A phenylalanine in a loop of the target, a metalloprotease from Microbacteriaceae, was the most distinctive residue of the site bound in these nanobody models. All structures and binding effects were computed rather than measured.

Target sequence: MKVTVTRHGGFAGITRTWTVDIDDLPDAAQWRKLVDSLPWDSPASAPQPDRFVYNVTCNQRRAVLPEEHLTDDWRRLISLVQGEPQPPRR

Starting nanobody: QVQLVEYGGGSVQAGGYLRLSCVASGSVSSIDATGWYRQAPGKERELVASITSGGRINYADSVKGRFTISRDNAKNTVYLQMNSLKPEDTAVYYCAAELRNLIDPEYWGQGTQVTVSS

Predicted complex (target, then binder):
């Protein structure tokens, strides 16, 4: 199960992409549960100027997340993809 | 991860010039871009100029032709040369950096006051 995060925007307009295979990680079952619980396909909001927008994909699921709308659960998943995981919250 | 310190603010007469410096320390190799913002009292913060690690430069229309951004990699310093200063350039000027960090990639200096009197 591969999770891909693409970050767009910021004041410099730089795009960067990260990918992780959750099945290769410790606690893969807990991370799969987090992915399955997330609100994929939420309506897109208008982004703020010079702010980041995150495009998160997993299999056929997609989310477009302005940085100002990142919930703790989305931040947890995105931090995992960067390689700095935080403990999941209940 | 990075610290940014601005230098060179002060008071000048209209038509004068100042050079601001932004000195970066810490994880400086992670910096993707550095920019100068300004905020006047009662106004929203605005991007004035930016420079990427690859050398791409951008300016706000209000400062084109008057301000020049440059970088000295040996000193981890980004400069803003401000010429032909106007009273409307009066603001607190902030240095900002965007790092490669996926989450919370923006770091800010404390700001330096620039005051332009007529």
């Amino acid at each position: 199960m591969k999770v891909t995060v693409t970050r767009h925007g910021g004041f410099a307009g730089i795009t960067r992409t990260w990918t992780v295979d959750i099945d290769d990680l410790p606690d893969a079952a807990q991370w799969r549960k987090l992915v399955d619980s997330l609100p994929w396909d939420s309506p897109a909001s208008a982004p703020q100027p010079d702010r980041f927008v995150y495009n998160v994909t997993c299999n056929q699921r997609r989310a477009v997340l302005p940085e100002e709308h990142l919930t703790d659960d989305w931040r947890r998943l995105i931090s995992l993809v960067q390689g700095e995981p935080q403990p999941p919250r209940r | 991860q990075v610290q940014l310190v601005e230098y060179g603010g002060g008071s000048v007469q209209a038509g004068g010039y100042l050079r601001l410096s932004c000195v970066a320390s810490g994880s400086v190799s992670s910096i993707d871009a550095t920019g100068w913002y300004r905020q006047a009292p009662g106004k929203e913060r605005e991007l004035v100029a930016s420079i990427t690690s690859g050398g791409r430069i951008n300016y706000a229309d209000s400062v084109k032709g008057r301000f020049t951004i440059s970088r000295d990699n040996a000193k981890n310093t980004v400069y803003l040369q401000m010429n032909s200063l106007k009273p409307e350039d009066t603001a607190v000027y902030y240095c900002a950096a965007e790092l490669r960090n996926l989450i919370d990639p923006e770091y800010w200096g404390q700001g330096t006051q620039v005051t332009v009197s007529s």

Numbering runs sequentially along each chain, without an antibody scheme. The nanobody surrounded that phenylalanine, F11, with A33, Y37, L47, S50 and E98, while CDR3 extended past the target's R7 to a helix bearing R75, I78 and Q82. Each variant was made by substitution in the best nanobody so far, the template, and compared with it.

## Variant 1: E98Y

E98 in CDR3 lay against target G10, F11 and F52 and hydrogen-bonded to the F11 backbone. Tyrosine here was predicted to weaken binding and was not kept. No reliable pose emerged, perhaps because the ring fitted poorly beside the loop.

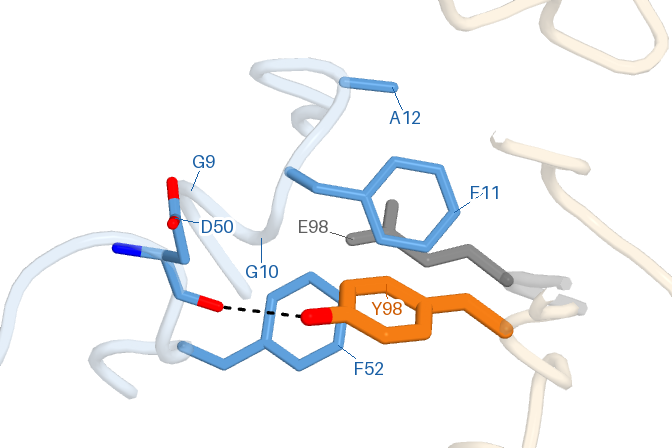
E98Y near target G10, F11 and F52, with the old side chain gray, the new one orange and target residues blue. The close-ups each come from a single predicted structure, whose polar contacts are dashed; the text goes by what most predictions agree on, which may be fewer bonds.

## Variant 2: N101R

N101 in CDR3 hydrogen-bonded to target R7 through its backbone. Arginine was predicted to strengthen binding, and the variant became the template. The backbone bond persisted, and the long, positive side chain added a salt bridge to target E84, a plausible source of the gain in this setting.

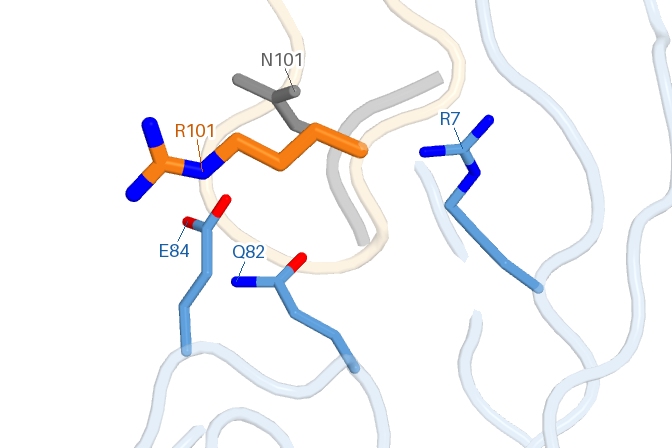
N101R with target R7, Q82 and E84.

## Variant 3: D32F

D32 in CDR1 touched target I14 and formed a salt bridge with R16. Predicted binding weakened sharply with phenylalanine, so D32 stayed. The complex could not be modelled with confidence; replacing the arginine's charge partner with a bulky, nonpolar ring was a likely cause.

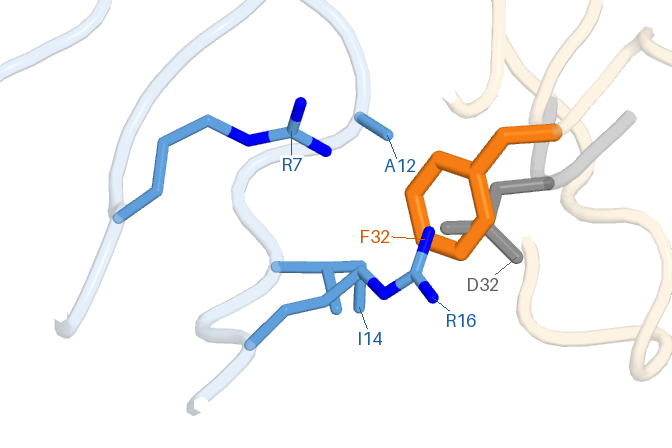
D32F beside target I14 and R16.

## Variant 4: R101T

R101 linked to target R7 by its backbone and to E84 by its charge. Threonine was predicted to weaken binding and was rejected. The backbone bond survived and nanobody Y37 gained a hydrogen bond to target D50, but these apparently did not offset the lost salt bridge.

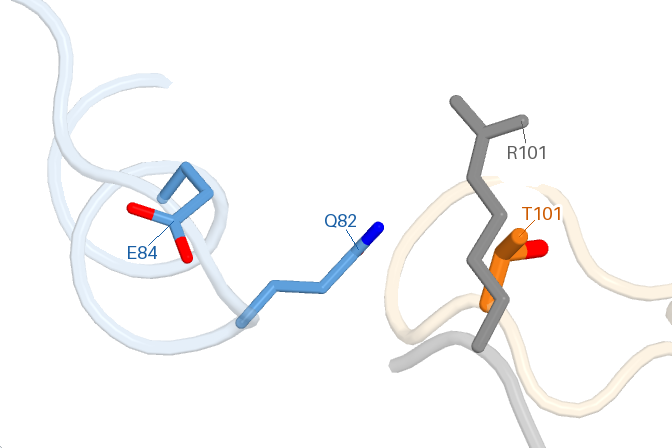
R101T near target Q82 and E84.

## Variant 5: E106R

E106 in CDR3 rested on target F52. Reversing its charge strengthened predicted binding and gave a new template. R106 kept that contact, hydrogen-bonded to the target's D50 backbone and paired with E67, while nanobody Y37 bonded to D50. A positive side chain probably suited these acidic neighbours better.

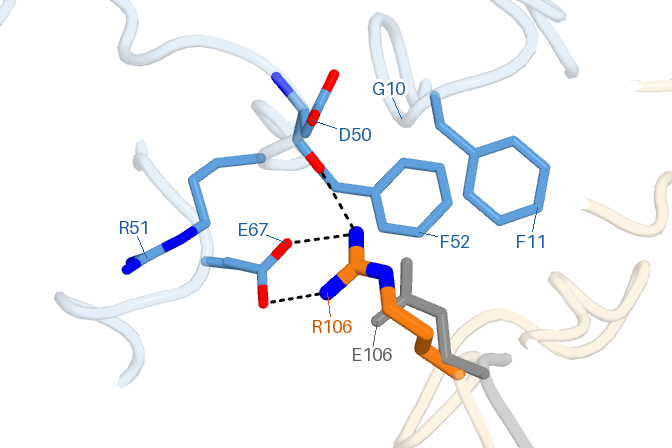
E106R with target D50, F52 and E67.

## Variant 6: G35R

G35 in CDR1 only grazed target F11. Arginine was predicted to weaken binding greatly, and glycine was retained. R35 contacted F11, bonded to its backbone and paired with target D50. However, nanobody L47 and S50 lost F11, and Y37 lost its bond to D50, suggesting that the large side chain disrupted the pocket around the ring.

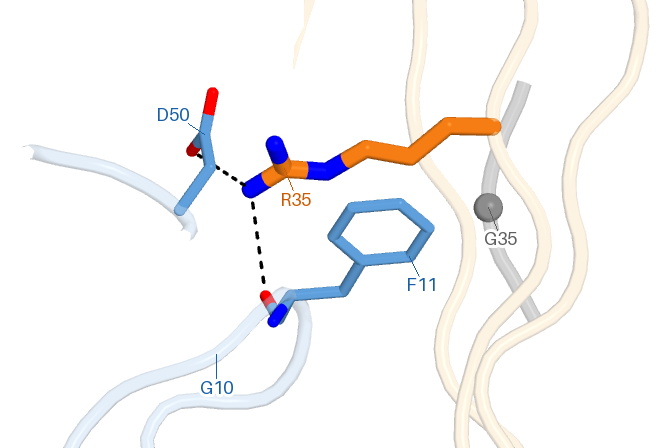
G35R with target G10, F11 and D50.

## Variant 7: A97I, E98Y, L99Y and R106W

In CDR3, A97 brushed target F11, E98 held the F11 loop, the L99 backbone bonded to target R7, and R106 engaged D50, F52 and E67. The combined substitutions were predicted to weaken binding severely and were discarded. The nanobody adopted a different pose, with Y98 on target P85, W106 on P87 and P88, and no stable contacts from I97 or Y99. No single substitution could be assigned the blame.

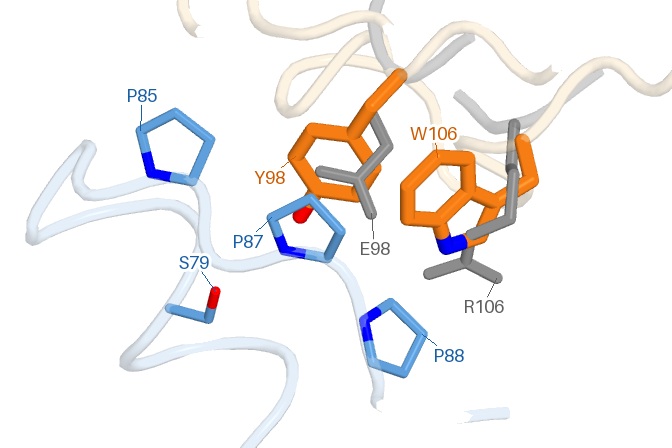
E98Y and R106W near target P85, P87 and P88, with the old nanobody superimposed on the new pose.

## Variant 8: L99H

L99 met the target only through its backbone bond to R7. Histidine left predicted binding essentially unchanged, so leucine remained. That bond persisted, as might be expected of a main-chain interaction, and nanobody L102 gained a backbone bond to R7.

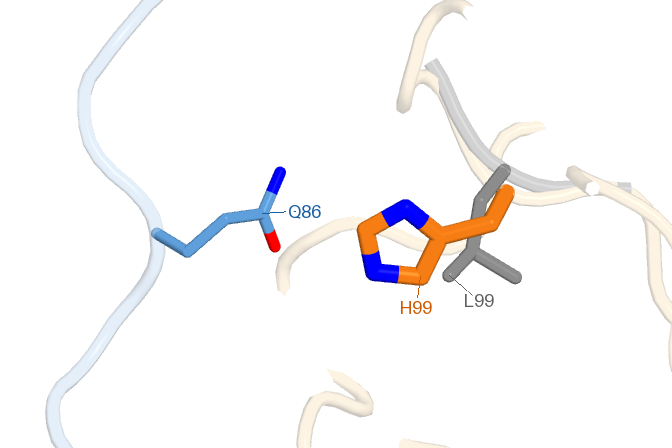
L99H near target Q86.

## Variant 9: R106G

R106 reached target D50, F52 and E67. Removing its side chain was predicted to weaken binding, and arginine was kept. G106 made no lasting contact, nanobody P105 left F52, and D104 lost its salt bridge to target R75. The arginine may therefore have both gripped the target and positioned its neighbours.

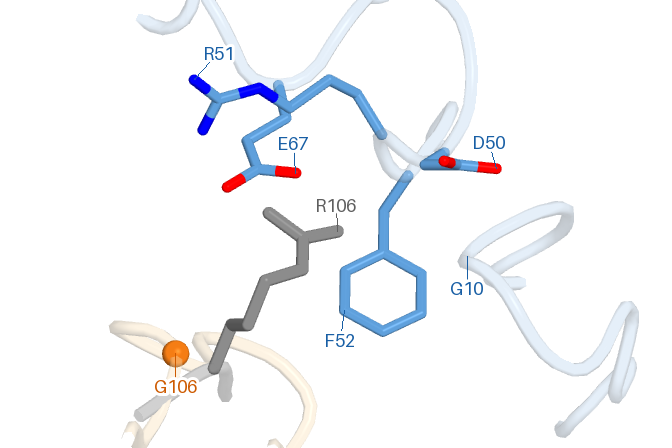
R106G with target D50, F52 and E67.

## Variant 10: D104P

D104 in CDR3 formed a salt bridge with target R75. Proline had little predicted effect on binding and was not adopted. It made no steady contact, which suggested that this charge pair contributed little.

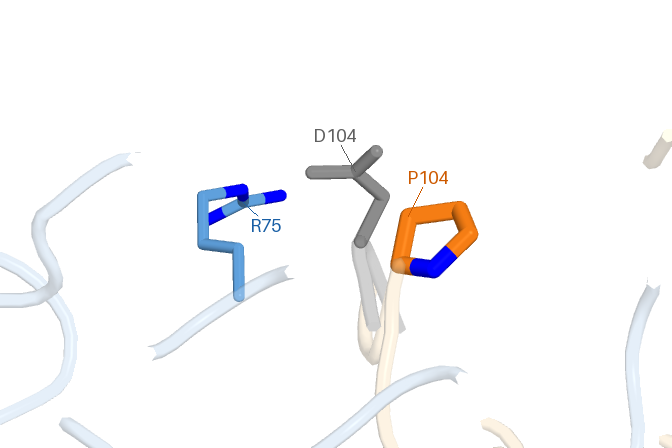
D104P beside target R75.

## Variant 11: A97L

A97 made only glancing contact with target F11. Predicted binding was about the same with leucine, and the template stood. The larger side chain still hardly reached the ring. Nanobody A96 gained contact with F11, while L99 lost its backbone bond to target R7.

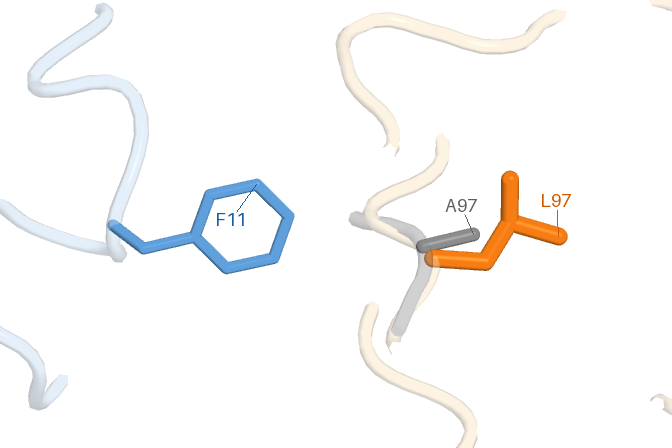
A97L beside target F11.

## Variant 12: L99Y

L99 offered only its backbone bond to target R7. Tyrosine was predicted to weaken binding markedly and was dropped. The bond remained, so the contacts did not explain why tyrosine fared so much worse than histidine.

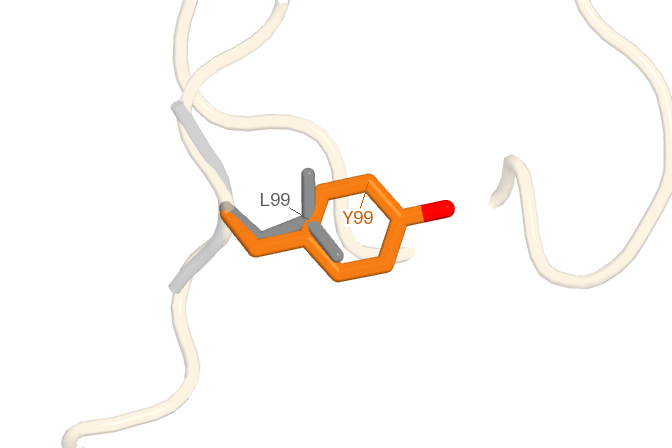
L99Y, with no target residue close enough to be drawn.

## Variant 13: I103L

I103 in CDR3 lay against R75 and I78 of the target helix. Its isomer leucine was predicted to strengthen binding and entered the template. L103 touched target Y54, I78 and S79 and made a backbone bond to Q82, while nanobody L102 gained one to R7. Branching farther from the backbone probably allowed a closer fit between helix and strand.

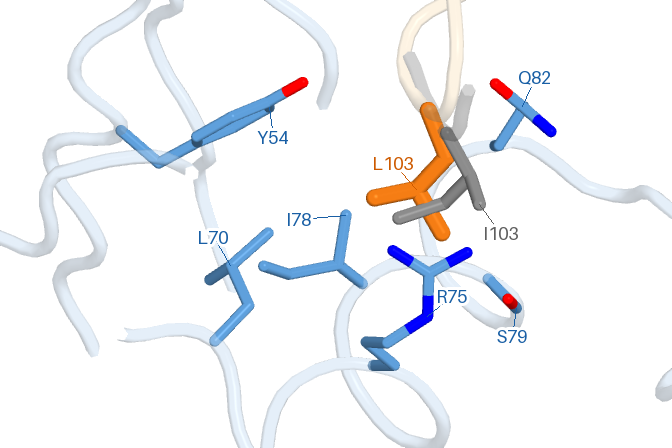
I103L among target Y54, R75, I78, S79 and Q82.

## Variant 14: E98D

E98 contacted target G10, F11 and F52 and bonded to the backbone of F11 and A12. Shortening it to aspartate made no appreciable difference to predicted binding, and glutamate stayed. D98 kept the F11 bond and touched F11 and F52, so either acid seemed adequate. Nanobody R106 shifted from target F52 and E67 to F11, implying that its salt bridge was not indispensable.

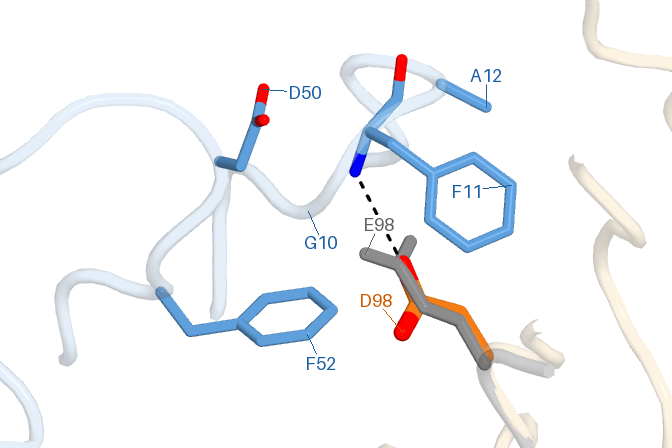
E98D with target G10, F11, A12 and F52.

## Variant 15: L99T, R100D, R101E and L102V

In this template, L99 and R101 made only backbone bonds to target R7, and R100 lay against the like-charged target R16. L102 touched target V5, W18, Y54, I78 and Q82, with backbone bonds to R7, Y54 and Q82. Together the substitutions were predicted to strengthen binding, and all were carried forward.

The backbone bonds survived. D100 touched target R16 and added a backbone bond to Q82, while V102 nestled against W18, I78, V81 and Q82. Relief of repulsion near the target's arginines may have helped, but no substitution was tested in isolation.

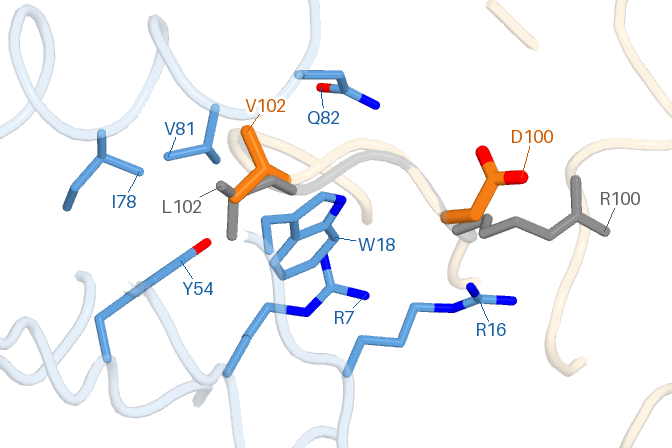
L102V and R100D with target R7, R16, W18, I78, V81 and Q82.

## Variant 16: D100Q

D100 touched target R16 and bonded to Q82 through its backbone. With glutamine, predicted binding held roughly steady, and the template was unchanged. Q100 kept the R16 contact but lost the bond, suggesting that neither that bond nor a negative charge was essential here.

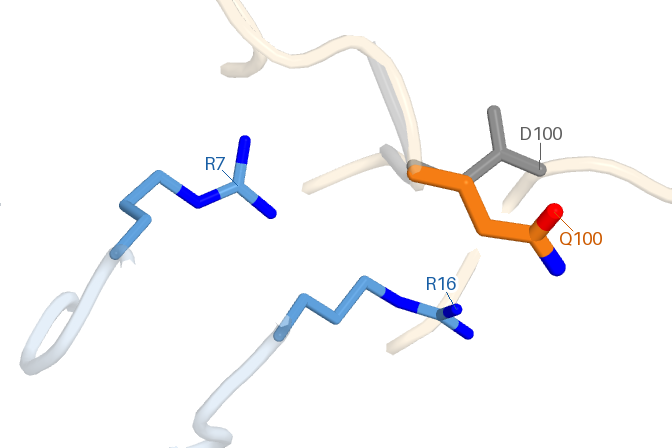
D100Q near target R7 and R16.

## Variant 17: E98F

E98 still sat against target G10, F11 and F52, bonded to the F11 backbone. Phenylalanine was predicted to weaken binding drastically and was rejected. As with E98Y, no dependable pose was found. A bulky ring presumably could not replace a slim carboxylate that accepted a hydrogen bond from the loop.

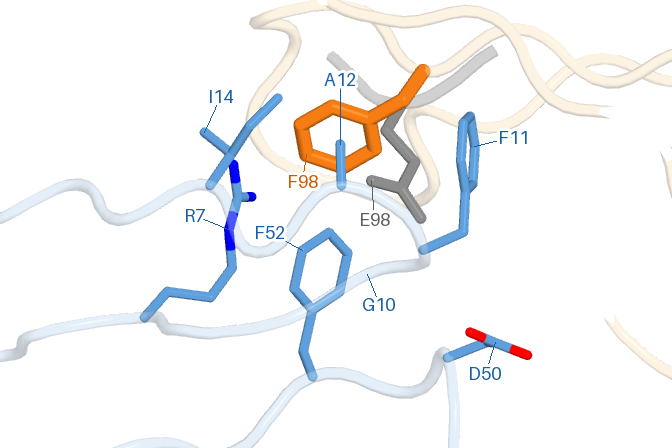
E98F with target G10, F11, A12 and F52.

## Variant 18: D32G, T52D, A96P and E101Y

D32 paired with target R16 and, like T52 in CDR2, touched I14. In CDR3, A96 skimmed target F11 and the E101 backbone bonded to R7. Predicted binding was far weaker with these substitutions, and none was kept. G32 lost its contacts, D52 and P96 only brushed F11, and Y101 lost the R7 bond. Nanobody R56 also released the target's A12 backbone. A new salt bridge from D100 to target R16 apparently did not compensate, although individual effects could not be separated.

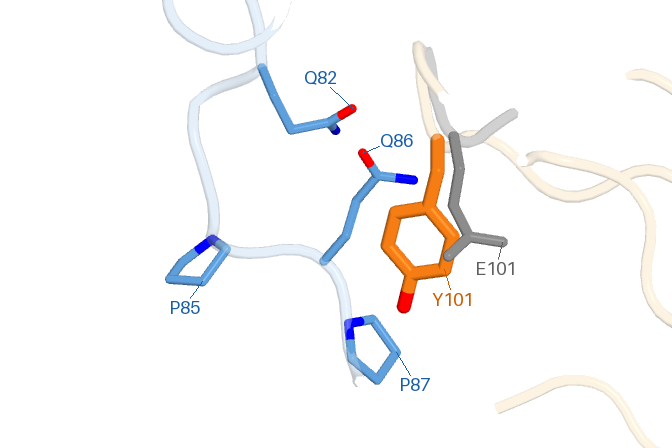
E101Y near target Q82, P85, Q86 and P87.

## What the predictions favored

The best design was variant 15, carrying L99T, R100D, N101E, L102V, I103L and E106R relative to the start. Its interface was modelled with confidence, and it was predicted to bind far more strongly than the starting nanobody.

Final sequence: QVQLVEYGGGSVQAGGYLRLSCVASGSVSSIDATGWYRQAPGKERELVASITSGGRINYADSVKGRFTISRDNAKNTVYLQMNSLKPEDTAVYYCAAETDEVLDPRYWGQGTQVTVSS

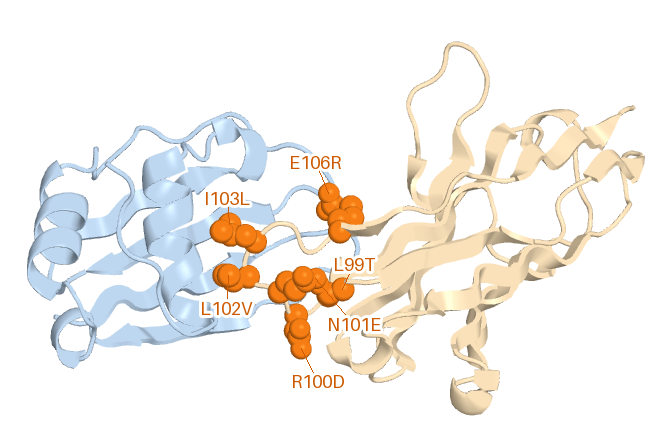
The final complex, with the target pale blue, the nanobody pale orange and side chains that differ from the start as orange spheres.

The predictions favored enclosing target F11 with nanobody A33, Y37, L47 and S50, with an acid at position 98 bonding to the F11 backbone. Aspartate at 32 suited target R16, and arginine at 106 suited the patch formed by target D50, F52 and E67. Nanobody positions 99, 101 and 102 held target R7 through backbone bonds, while aliphatic residues at 102 and 103, valine and leucine in the best design, fitted against target W18, Y54 and the helix around I78. Positions 97 and 104 tolerated the single substitutions tried, and position 100 accepted either aspartate or glutamine.

The predictions argued against aromatic residues at 98, phenylalanine at 32, tyrosine at 99, glycine at 106, and arginine at 35, where added contacts came at the expense of the pocket around target F11.